# Tuning a nanobody against a cupin domain

A tyrosine on a helix is the landmark of this site on our target, a cupin type-2 domain-containing protein. Near it runs a strand that mixes valines and a leucine with charged side chains.

The target sequence: MESKAKETQTRPREIVRVLYDYELKSAPGKSIIALELEYPPNGFTPPHRHGGATVMALVTEGHILSGMNGNPPKVYEVGESFIEQPGCHHTVGETNSQHKRAKAIAVFFVDTEVVRQGYEGLTILDKGW

The starting binder, a nanobody (VHH): EVQLVESGGGLVQPGGSLRLSCAASGFTFSFYLMGWFRQAPGQEREFVAWIVAGGSRTYYSDSAKGRFTISRDNAKNTVYLQMNSLKPEDTGVYFCAKIDLDLAPWRWYYSWGQGTQVTVSS

Here is the predicted structure of the unmutated complex.
């Protein structure tokens, strides 16, 4: 195992708070799930997908480095957002600071069946993670 | 400092009801999943119910479904457990829990209160 990969695997991972879970009347069979995400200092999220959801993330504190589908990553600041369409591969997810945390609100638009028995289906890590 | 103070426990006959309360302080209550767990003598602590931060969704163990109702009042920083149709098997110490979650992998972490005793006997 490369030294770089080993160091990446020991970095802190993001913390999740499940704020709201609503079934949509205007789109039967769909739900909106609102999460608060907290990225610790030097935080890292492994490459992942979101179970077919559309996800909008809005930065509420600090700075997040985020990249999707092999595109160059971008730093997002408070008040900025990014969107992940169904099938999106979130390839880079990091706190853009070794000393300060970052936070975001992530709103998932997803099939209710994905969340009927819990929330683990909202984030599916790539193999090896 | 996270503080969770349970109350409302007591001695009740089978078929009776109790309402437990948990007063929370030291964190932004309205942002957290909250839960109730219980522990019978000589057994491990077991899940009873939890409720999402905004109150829109609840979950119950099989033993609690249909008899117990979890609710919360975010203005009062309080989570409740209404327990109906109580059975001797429900006897134990009931703990309020603040629930923290990690992503990647999904992991559940609990901060506990001191508990309140519920005793169901004839």
């Amino acid at each position: 195992m490369e030294s770089k990969a080993k160091e990446t695997q020991t970095r802190p991972r993001e913390i999740v708070r499940v704020l709201y879970d609503y079934e949509l009347k205007s789109a039967p069979g769909k739900s909106i799930i609102a999460l608060e995400l907290e990225y610790p200092p030097n935080g890292f999220t492994p490459p992942h997908r979101h179970g077919g959801a559309t996800v909008m993330a809005l930065v509420t504190e600090g700075h997040i480095l985020s990249g999707m589908n092999g595109n160059p990553p971008k730093v997002y600041e408070v008040g900025e957002s990014f969107i992940e369409q169904p099938g999106c591969h979130h390839t880079v997810g990091e706190t853009n600071s070794q000393h300060k945390r970052a936070k975001a609100i992530a709103v998932f638009f997803v099939d209710t069946e994905v969340v009927r028995q819990g929330y683990e289906g909202l984030t599916i890590l790539d193999k090896g993670w | 400092e996270v503080q969770l103070v349970e109350s409302g426990g007591g001695l009740v006959q089978p078929g009776g009801s109790l309402r437990l309360s948990c007063a929370a302080s030291g964190f932004t209550f309205s942002f957290y999943l909250m839960g109730w767990f219980r522990q019978a003598p000589g057994q491990e602590r077991e899940f009873v119910a939890w409720i999402v931060a905004g109150g829109s969704r609840t979950y119950y163990s099989d033993s609690a479904k249909g008899r117990f109702t979890i609710s919360r009042d975010n203005a009062k920083n309080t989570v409740y457990l209404q327990m109906n149709s109580l059975k001797p098997e429900d006897t134990g110490v009931y703990f309020c829990a603040k629930i923290d979650l990690d992503l990647a992998p999904w992991r559940w972490y609990y901060s506990w209160g001191q508990g309140t005793q519920v005793t169901v006997s004839s």

Nothing here has been assayed; all structures and effects on binding are a model's predictions. Numbering runs sequentially along each chain and follows no antibody scheme.

The binder approaches with its loops CDR1, CDR2 and CDR3. Each design makes one substitution in the current lead, which at first is the starting sequence.

## Y32R

Is the Y32R design a stronger binder?

Result: No, it is predicted to be far weaker. Tyr32 in CDR1 lies against the target's Arg17 and hydrogen-bonds to it. With arginine there, the model finds no convincing way to dock the binder. Losing the ring and setting one positive charge beside another probably both contribute.

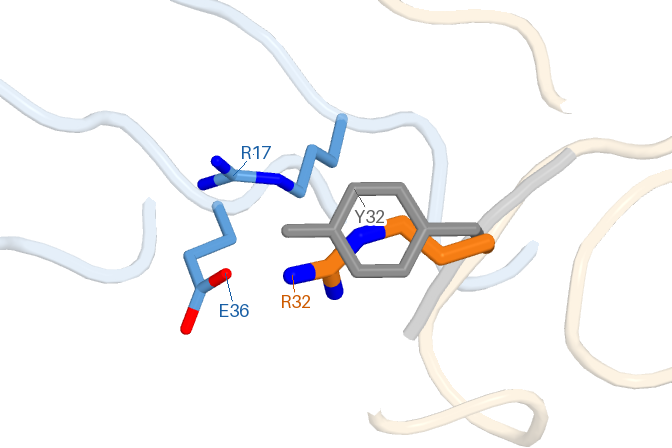
Y32R near target Arg17 and Glu36, with the old side chain in gray, the new one in orange and target residues in blue. In every panel, a dashed line is a polar contact in that particular model; the text goes by what most predictions agree on, which may be fewer bonds.

## P105A

Is P105A a gain or a loss for binding?

Result: Seemingly a loss, and a large one by prediction. Pro105 in CDR3 only grazes the target's Arg13, yet the alanine design cannot be placed reliably. So slight a contact does not explain this; proline's constrained backbone may hold the loop in shape.

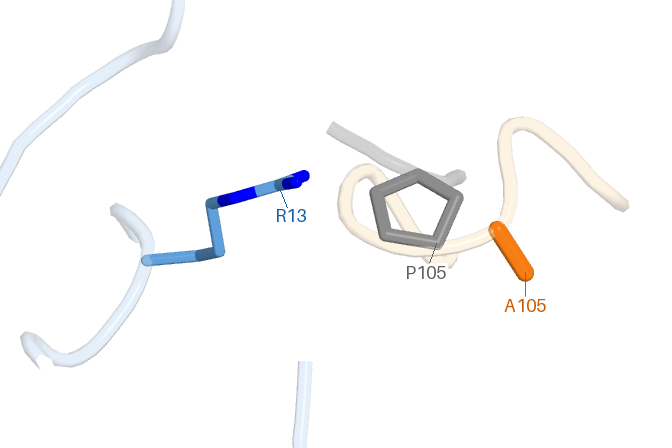
P105A beside target Arg13.

## L101P

Before L101P goes on the order sheet, does it hurt binding?

Result: Yes, predicted binding suffers badly. Leu101 in CDR3 rests on the target's Val16, and their backbones share a hydrogen bond. The proline design has no dependable docking. Proline lacks an amide hydrogen and bends the chain, which likely spoils this pairing.

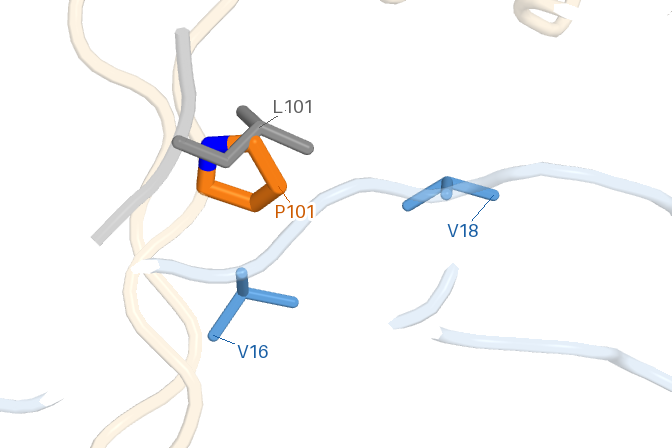
L101P with target Val16 and Val18.

## D102T

For binding, is D102T an upgrade or a downgrade?

Result: A predicted upgrade, and it becomes the current lead. Asp102 in CDR3 brushes the target's Glu14, Ile15 and Val16, while threonine sits just as lightly by Arg13, Glu14 and Val16.

Its neighbours change more. The backbone of binder Leu103 rearranges its hydrogen bonding to target Glu14 and adds a bond to Thr123, and binder Ala104 also bonds to Glu14. In exchange, Ala104 leaves target Pro46, and binder Trp106 loses its hydrogen bond to target Glu120. The branched threonine may help by reseating the loop.

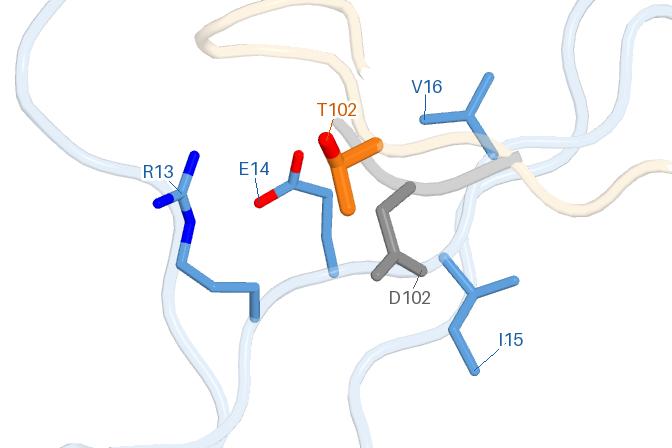
D102T along target Arg13, Glu14, Ile15 and Val16.

## L101K

Would the L101K design bind any differently from the current lead?

Result: Yes, far more weakly, the model predicts. Binder Leu101 has both backbone and side-chain contact with target Val16, whereas lysine yields no trustworthy complex. Lysine could still make the backbone bond, so the likely trouble is its charge on a hydrophobic patch.

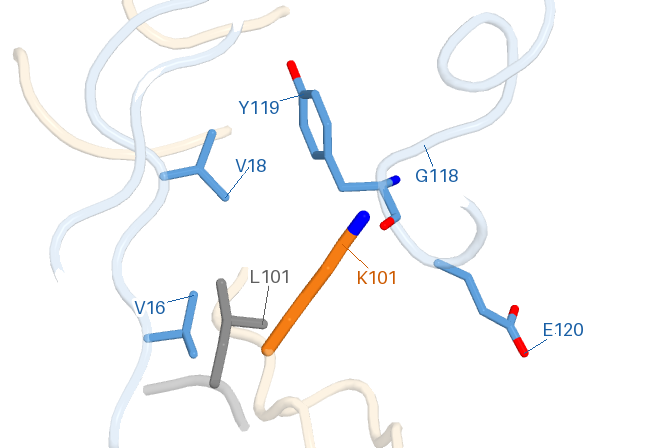
L101K amid target Val16, Val18, Tyr119 and Glu120.

## R57E

Does R57E make a stronger binder?

Result: No, a much weaker one is expected. Arg57 in CDR2 lies against the target's Asp21, forms a salt bridge with it and hydrogen-bonds to the backbone of target Arg116. Glutamate leaves the binder's position unresolved, plausibly because it turns attraction to Asp21 into repulsion.

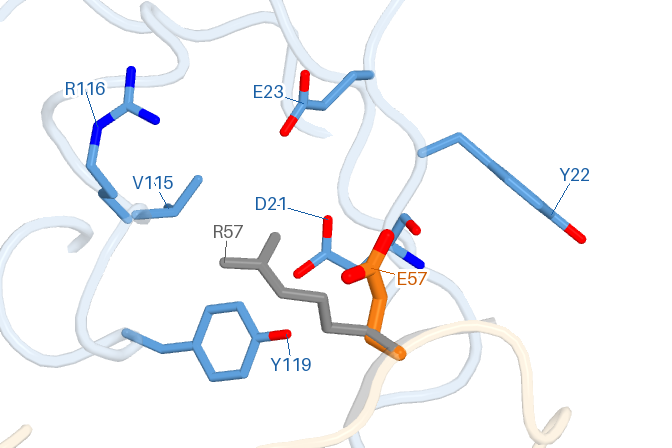
R57E laid onto the earlier design's pose, near target Asp21, Glu23, Val115 and Arg116.

## P105V

Would you call P105V a gain or a loss for binding?

Result: A heavy loss, going by the prediction. In the current lead, binder Pro105 leans on target Leu125. Valine is also hydrophobic and similar in size, yet gives no credible complex. Together with the alanine design, this suggests that proline's backbone geometry is what matters.

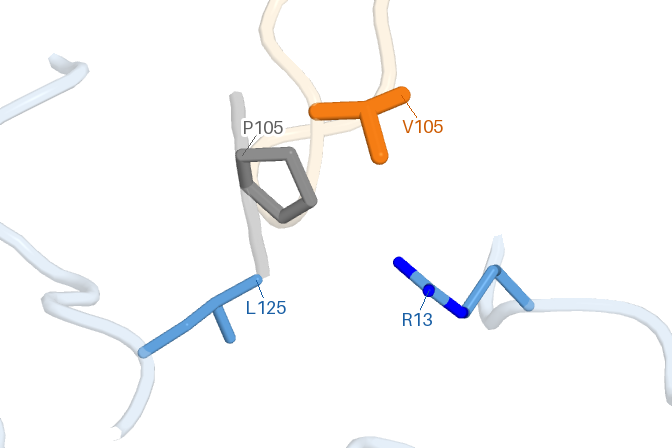
P105V with target Arg13 and Leu125.

## D100T

Before we order D100T, does it harm binding?

Result: No, it is predicted to help, and it joins D102T in the current lead. Aspartate and threonine at this CDR3 position both merely skim the target's Ile15 and Val16, so the contacts offer no explanation. One possibility is that threonine suits an extended backbone better than aspartate does.

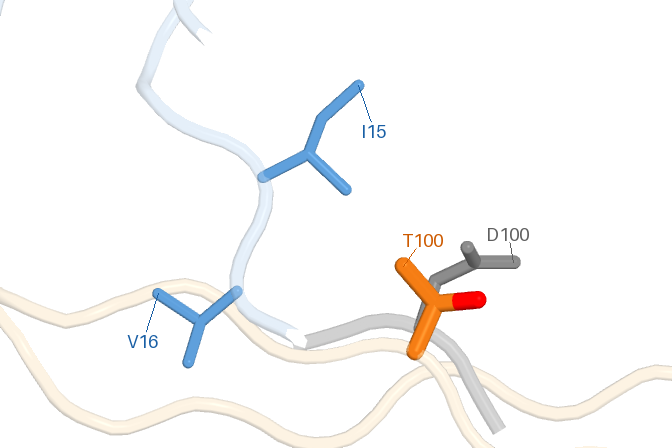
D100T beside target Ile15 and Val16.

## L33D

Is L33D an upgrade or a downgrade for binding?

Result: Neither; it is a predicted sideways move, and the current lead stays. Leu33 in CDR1 sits against target Val18, while aspartate forms a salt bridge with target Arg17 and the binder shifts. Binder Phe31 picks up the target's Pro40, Pro41 and Arg101, but binder Tyr32 lets go of Arg17 and binder Trp50 comes off target Tyr119. The gains and losses appear to cancel.

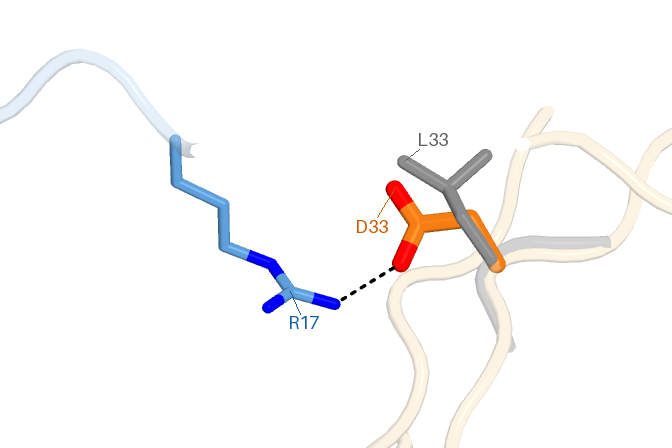
L33D by target Arg17, with the old binder laid onto the new pose.

## Y59H

Would Y59H change how well the current lead binds?

Result: No, modelled binding is essentially the same, and Tyr59 is kept. Both tyrosine and histidine at this CDR2 position rest against the target's Gln117. Either flat ring seems adequate beside that polar side chain.

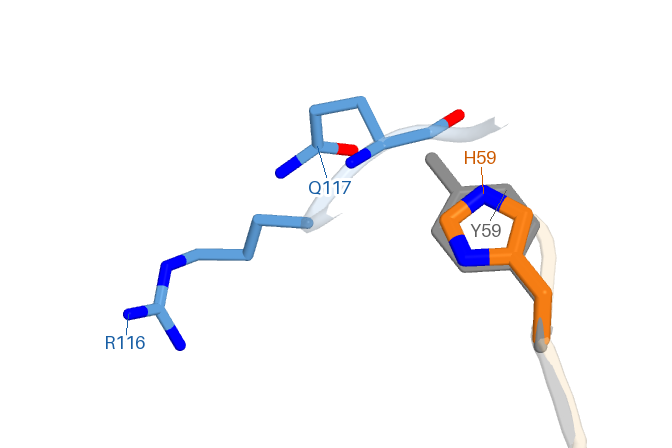
Y59H near target Arg116 and Gln117.

## A53S

Is the A53S design a stronger binder?

Result: No, it is computed to be weaker. Ala53 in CDR2 pairs its backbone with target Val18 and tucks its methyl against target Leu19. Serine keeps the pairing and adds a hydrogen bond to the Val18 backbone, but gives up Leu19. Elsewhere, binder Leu103 reaches target Leu37, while binder Arg57 loses a bond to the backbone of target Val115. The hydroxyl's new bond may not repay the cost of shedding water and losing hydrophobic contact.

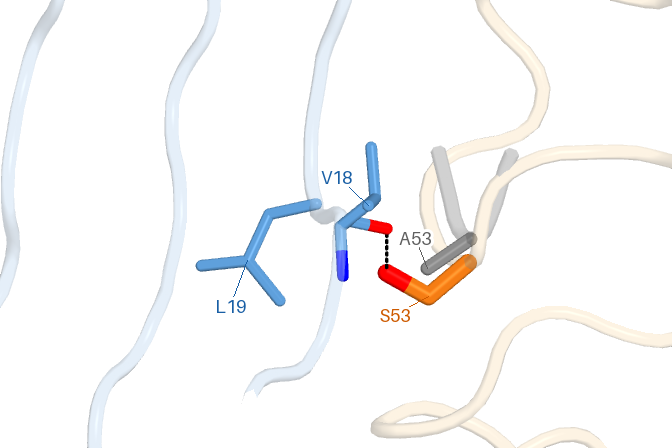
A53S with target Val18 and Leu19.

## T100E

Does T100E count as a gain or a loss for binding?

Result: Seemingly neither; the prediction is a wash, so Thr100 stays. Like threonine, glutamate hardly reaches the target's Ile15 and Val16, though binder Leu103 gains contact with target His48. Since glutamate is tolerated, negative charge alone is unlikely to explain aspartate's poorer showing here.

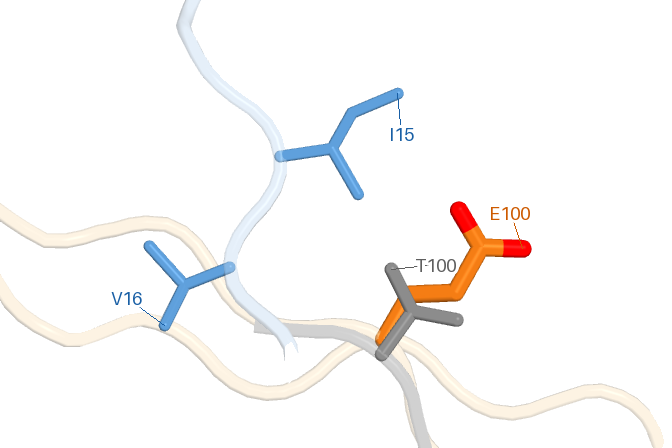
T100E beside target Ile15 and Val16.

## V52A

Before V52A goes out for synthesis, does it hurt binding?

Result: Yes, modelled binding drops sharply. Val52 in CDR2 nestles among the target's Val18, Leu19 and Tyr119, the landmark tyrosine. With alanine, no reliable binding mode emerges. The shorter side chain probably leaves a gap where valine bridges strand and helix.

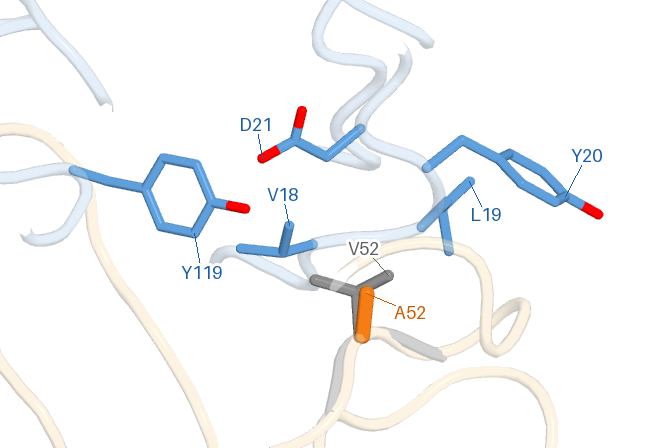
V52A laid onto the earlier design's pose, among target Val18, Leu19 and Tyr119.

## G54A

For binding, is G54A a step up or a step down?

Result: A predicted step up, carried forward with both threonines. Gly54 in CDR2 makes a backbone hydrogen bond with target Leu19. Alanine preserves it and adds contact with target Tyr20, although binder Tyr32 loses its hydrogen bond to target Arg17. The methyl may help by filling space, stiffening the loop, or both.

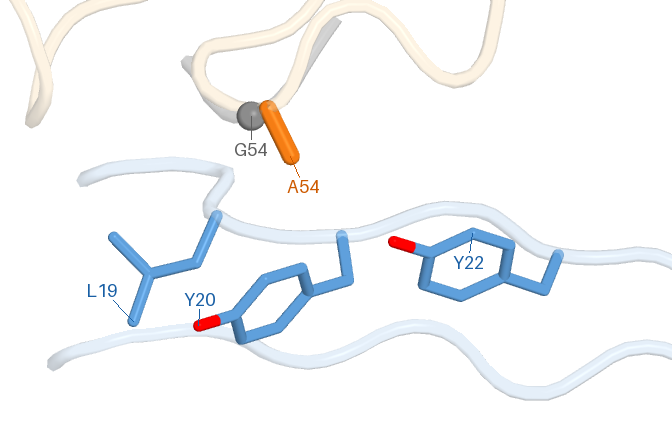
G54A near target Leu19, Tyr20 and Tyr22.

## A104H

Would the A104H design bind any differently from the current lead?

Result: Yes, more weakly, according to the model. Ala104 in CDR3 touches target His48 and bonds through its backbone to target Arg13 and Glu14. Histidine keeps the Arg13 bond, reaches Glu14 with its side chain instead, and spreads across the target's Thr45, Pro46, His48, Thr123 and Leu125.

Meanwhile, binder Leu103 alters its bonding to Glu14 and leaves target His50. Binder Arg57 loses its bond to target Val115, while binder Tyr32 regains its own to target Arg17. The larger ring may crowd the loop out of its preferred seat, despite touching more of the target.

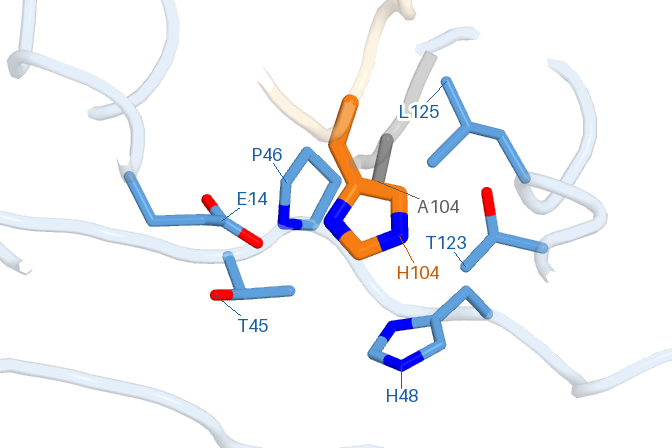
A104H among target Glu14, Thr45, Pro46, His48, Thr123 and Leu125.

## L101F

Does L101F make a stronger binder?

Result: Yes, a far stronger one by prediction, and it becomes the current lead. Phenylalanine retains leucine's backbone bond and side-chain contact with target Val16, and extends to Val18. The binder's Thr100 settles against target Ile15, its Leu103 meets target Thr45, and its Tyr32 recovers the bond to target Arg17. A broad, nonpolar ring likely covers these valines more fully.

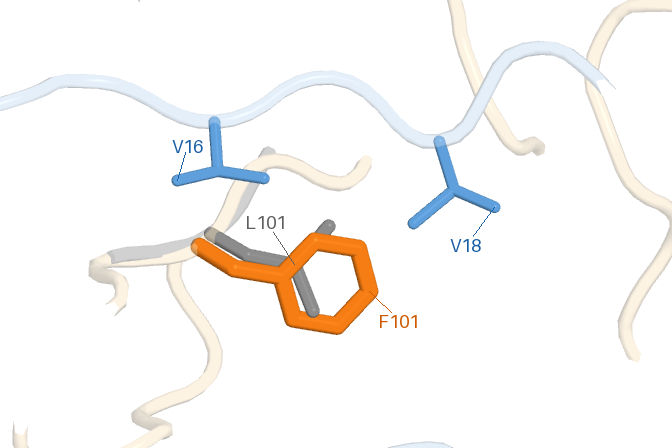
L101F with target Val16 and Val18.

## F101M

Is F101M a gain or a loss for binding?

Result: A predicted loss, so Phe101 stays. Methionine makes the same backbone bond and touches the same target residues, Val16 and Val18, but binder Leu103 slips off target Thr45. The contacts say little more; a flexible chain may fit this patch less snugly than a rigid ring.

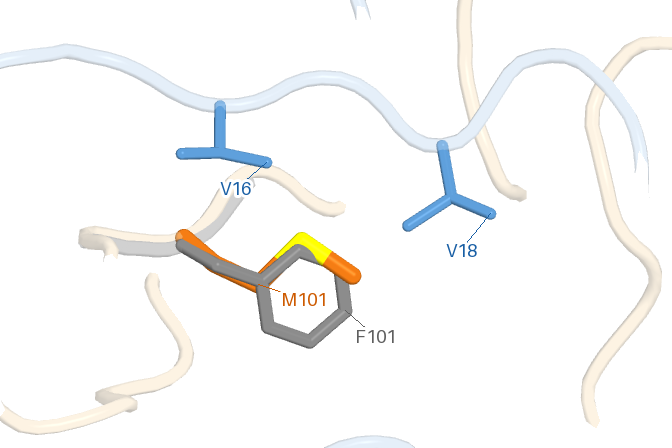
F101M beside target Val16 and Val18.

## The design with G54A, D100T, L101F and D102T

The best design overall carries these four substitutions. It is predicted to bind far better than the start, and its interface is modelled with confidence.

Its sequence: EVQLVESGGGLVQPGGSLRLSCAASGFTFSFYLMGWFRQAPGQEREFVAWIVAAGSRTYYSDSAKGRFTISRDNAKNTVYLQMNSLKPEDTGVYFCAKITFTLAPWRWYYSWGQGTQVTVSS

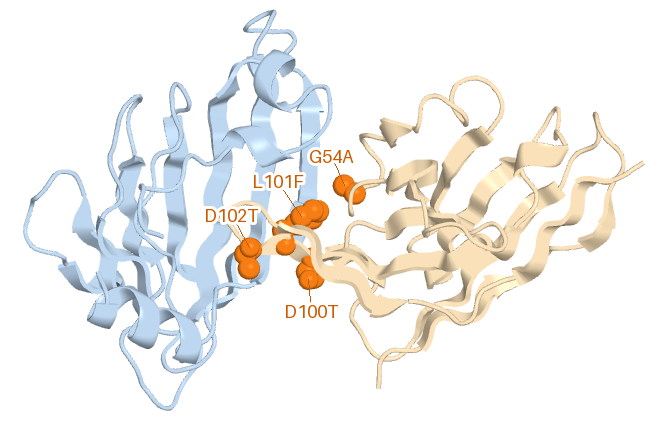
The whole final complex, with the target in pale blue, the binder in pale orange and the side chains changed by G54A, D100T, L101F and D102T as orange spheres.

## What this target wants from a binder

The predictions favor backbone pairing along the target's strand, with binder positions 101, 53 and 54 meeting Val16, Val18 and Leu19. They also favor hydrophobic cover around those bonds: phenylalanine at 101 and valine at 52. In the final model, binder Trp50 and Trp106 both lie against target Tyr119, though neither is varied here.

At the charged edges, the model prefers binder Tyr32 against target Arg17 and binder Arg57 opposite target Asp21. Within the binder's loops it favors alanine at 53, 54 and 104, proline at 105, and threonine over aspartate at 100 and 102. There is some latitude for glutamate at 100, histidine at 59 and, with a shifted fit, aspartate at 33.

The predictions argue against placing like charges opposite the target's Arg17 or Asp21. On the binder, they also discourage proline or lysine at 101, shrinking Val52, replacing Pro105, and trading the alanines at 53 or 104 for larger polar side chains, even when those add a hydrogen bond.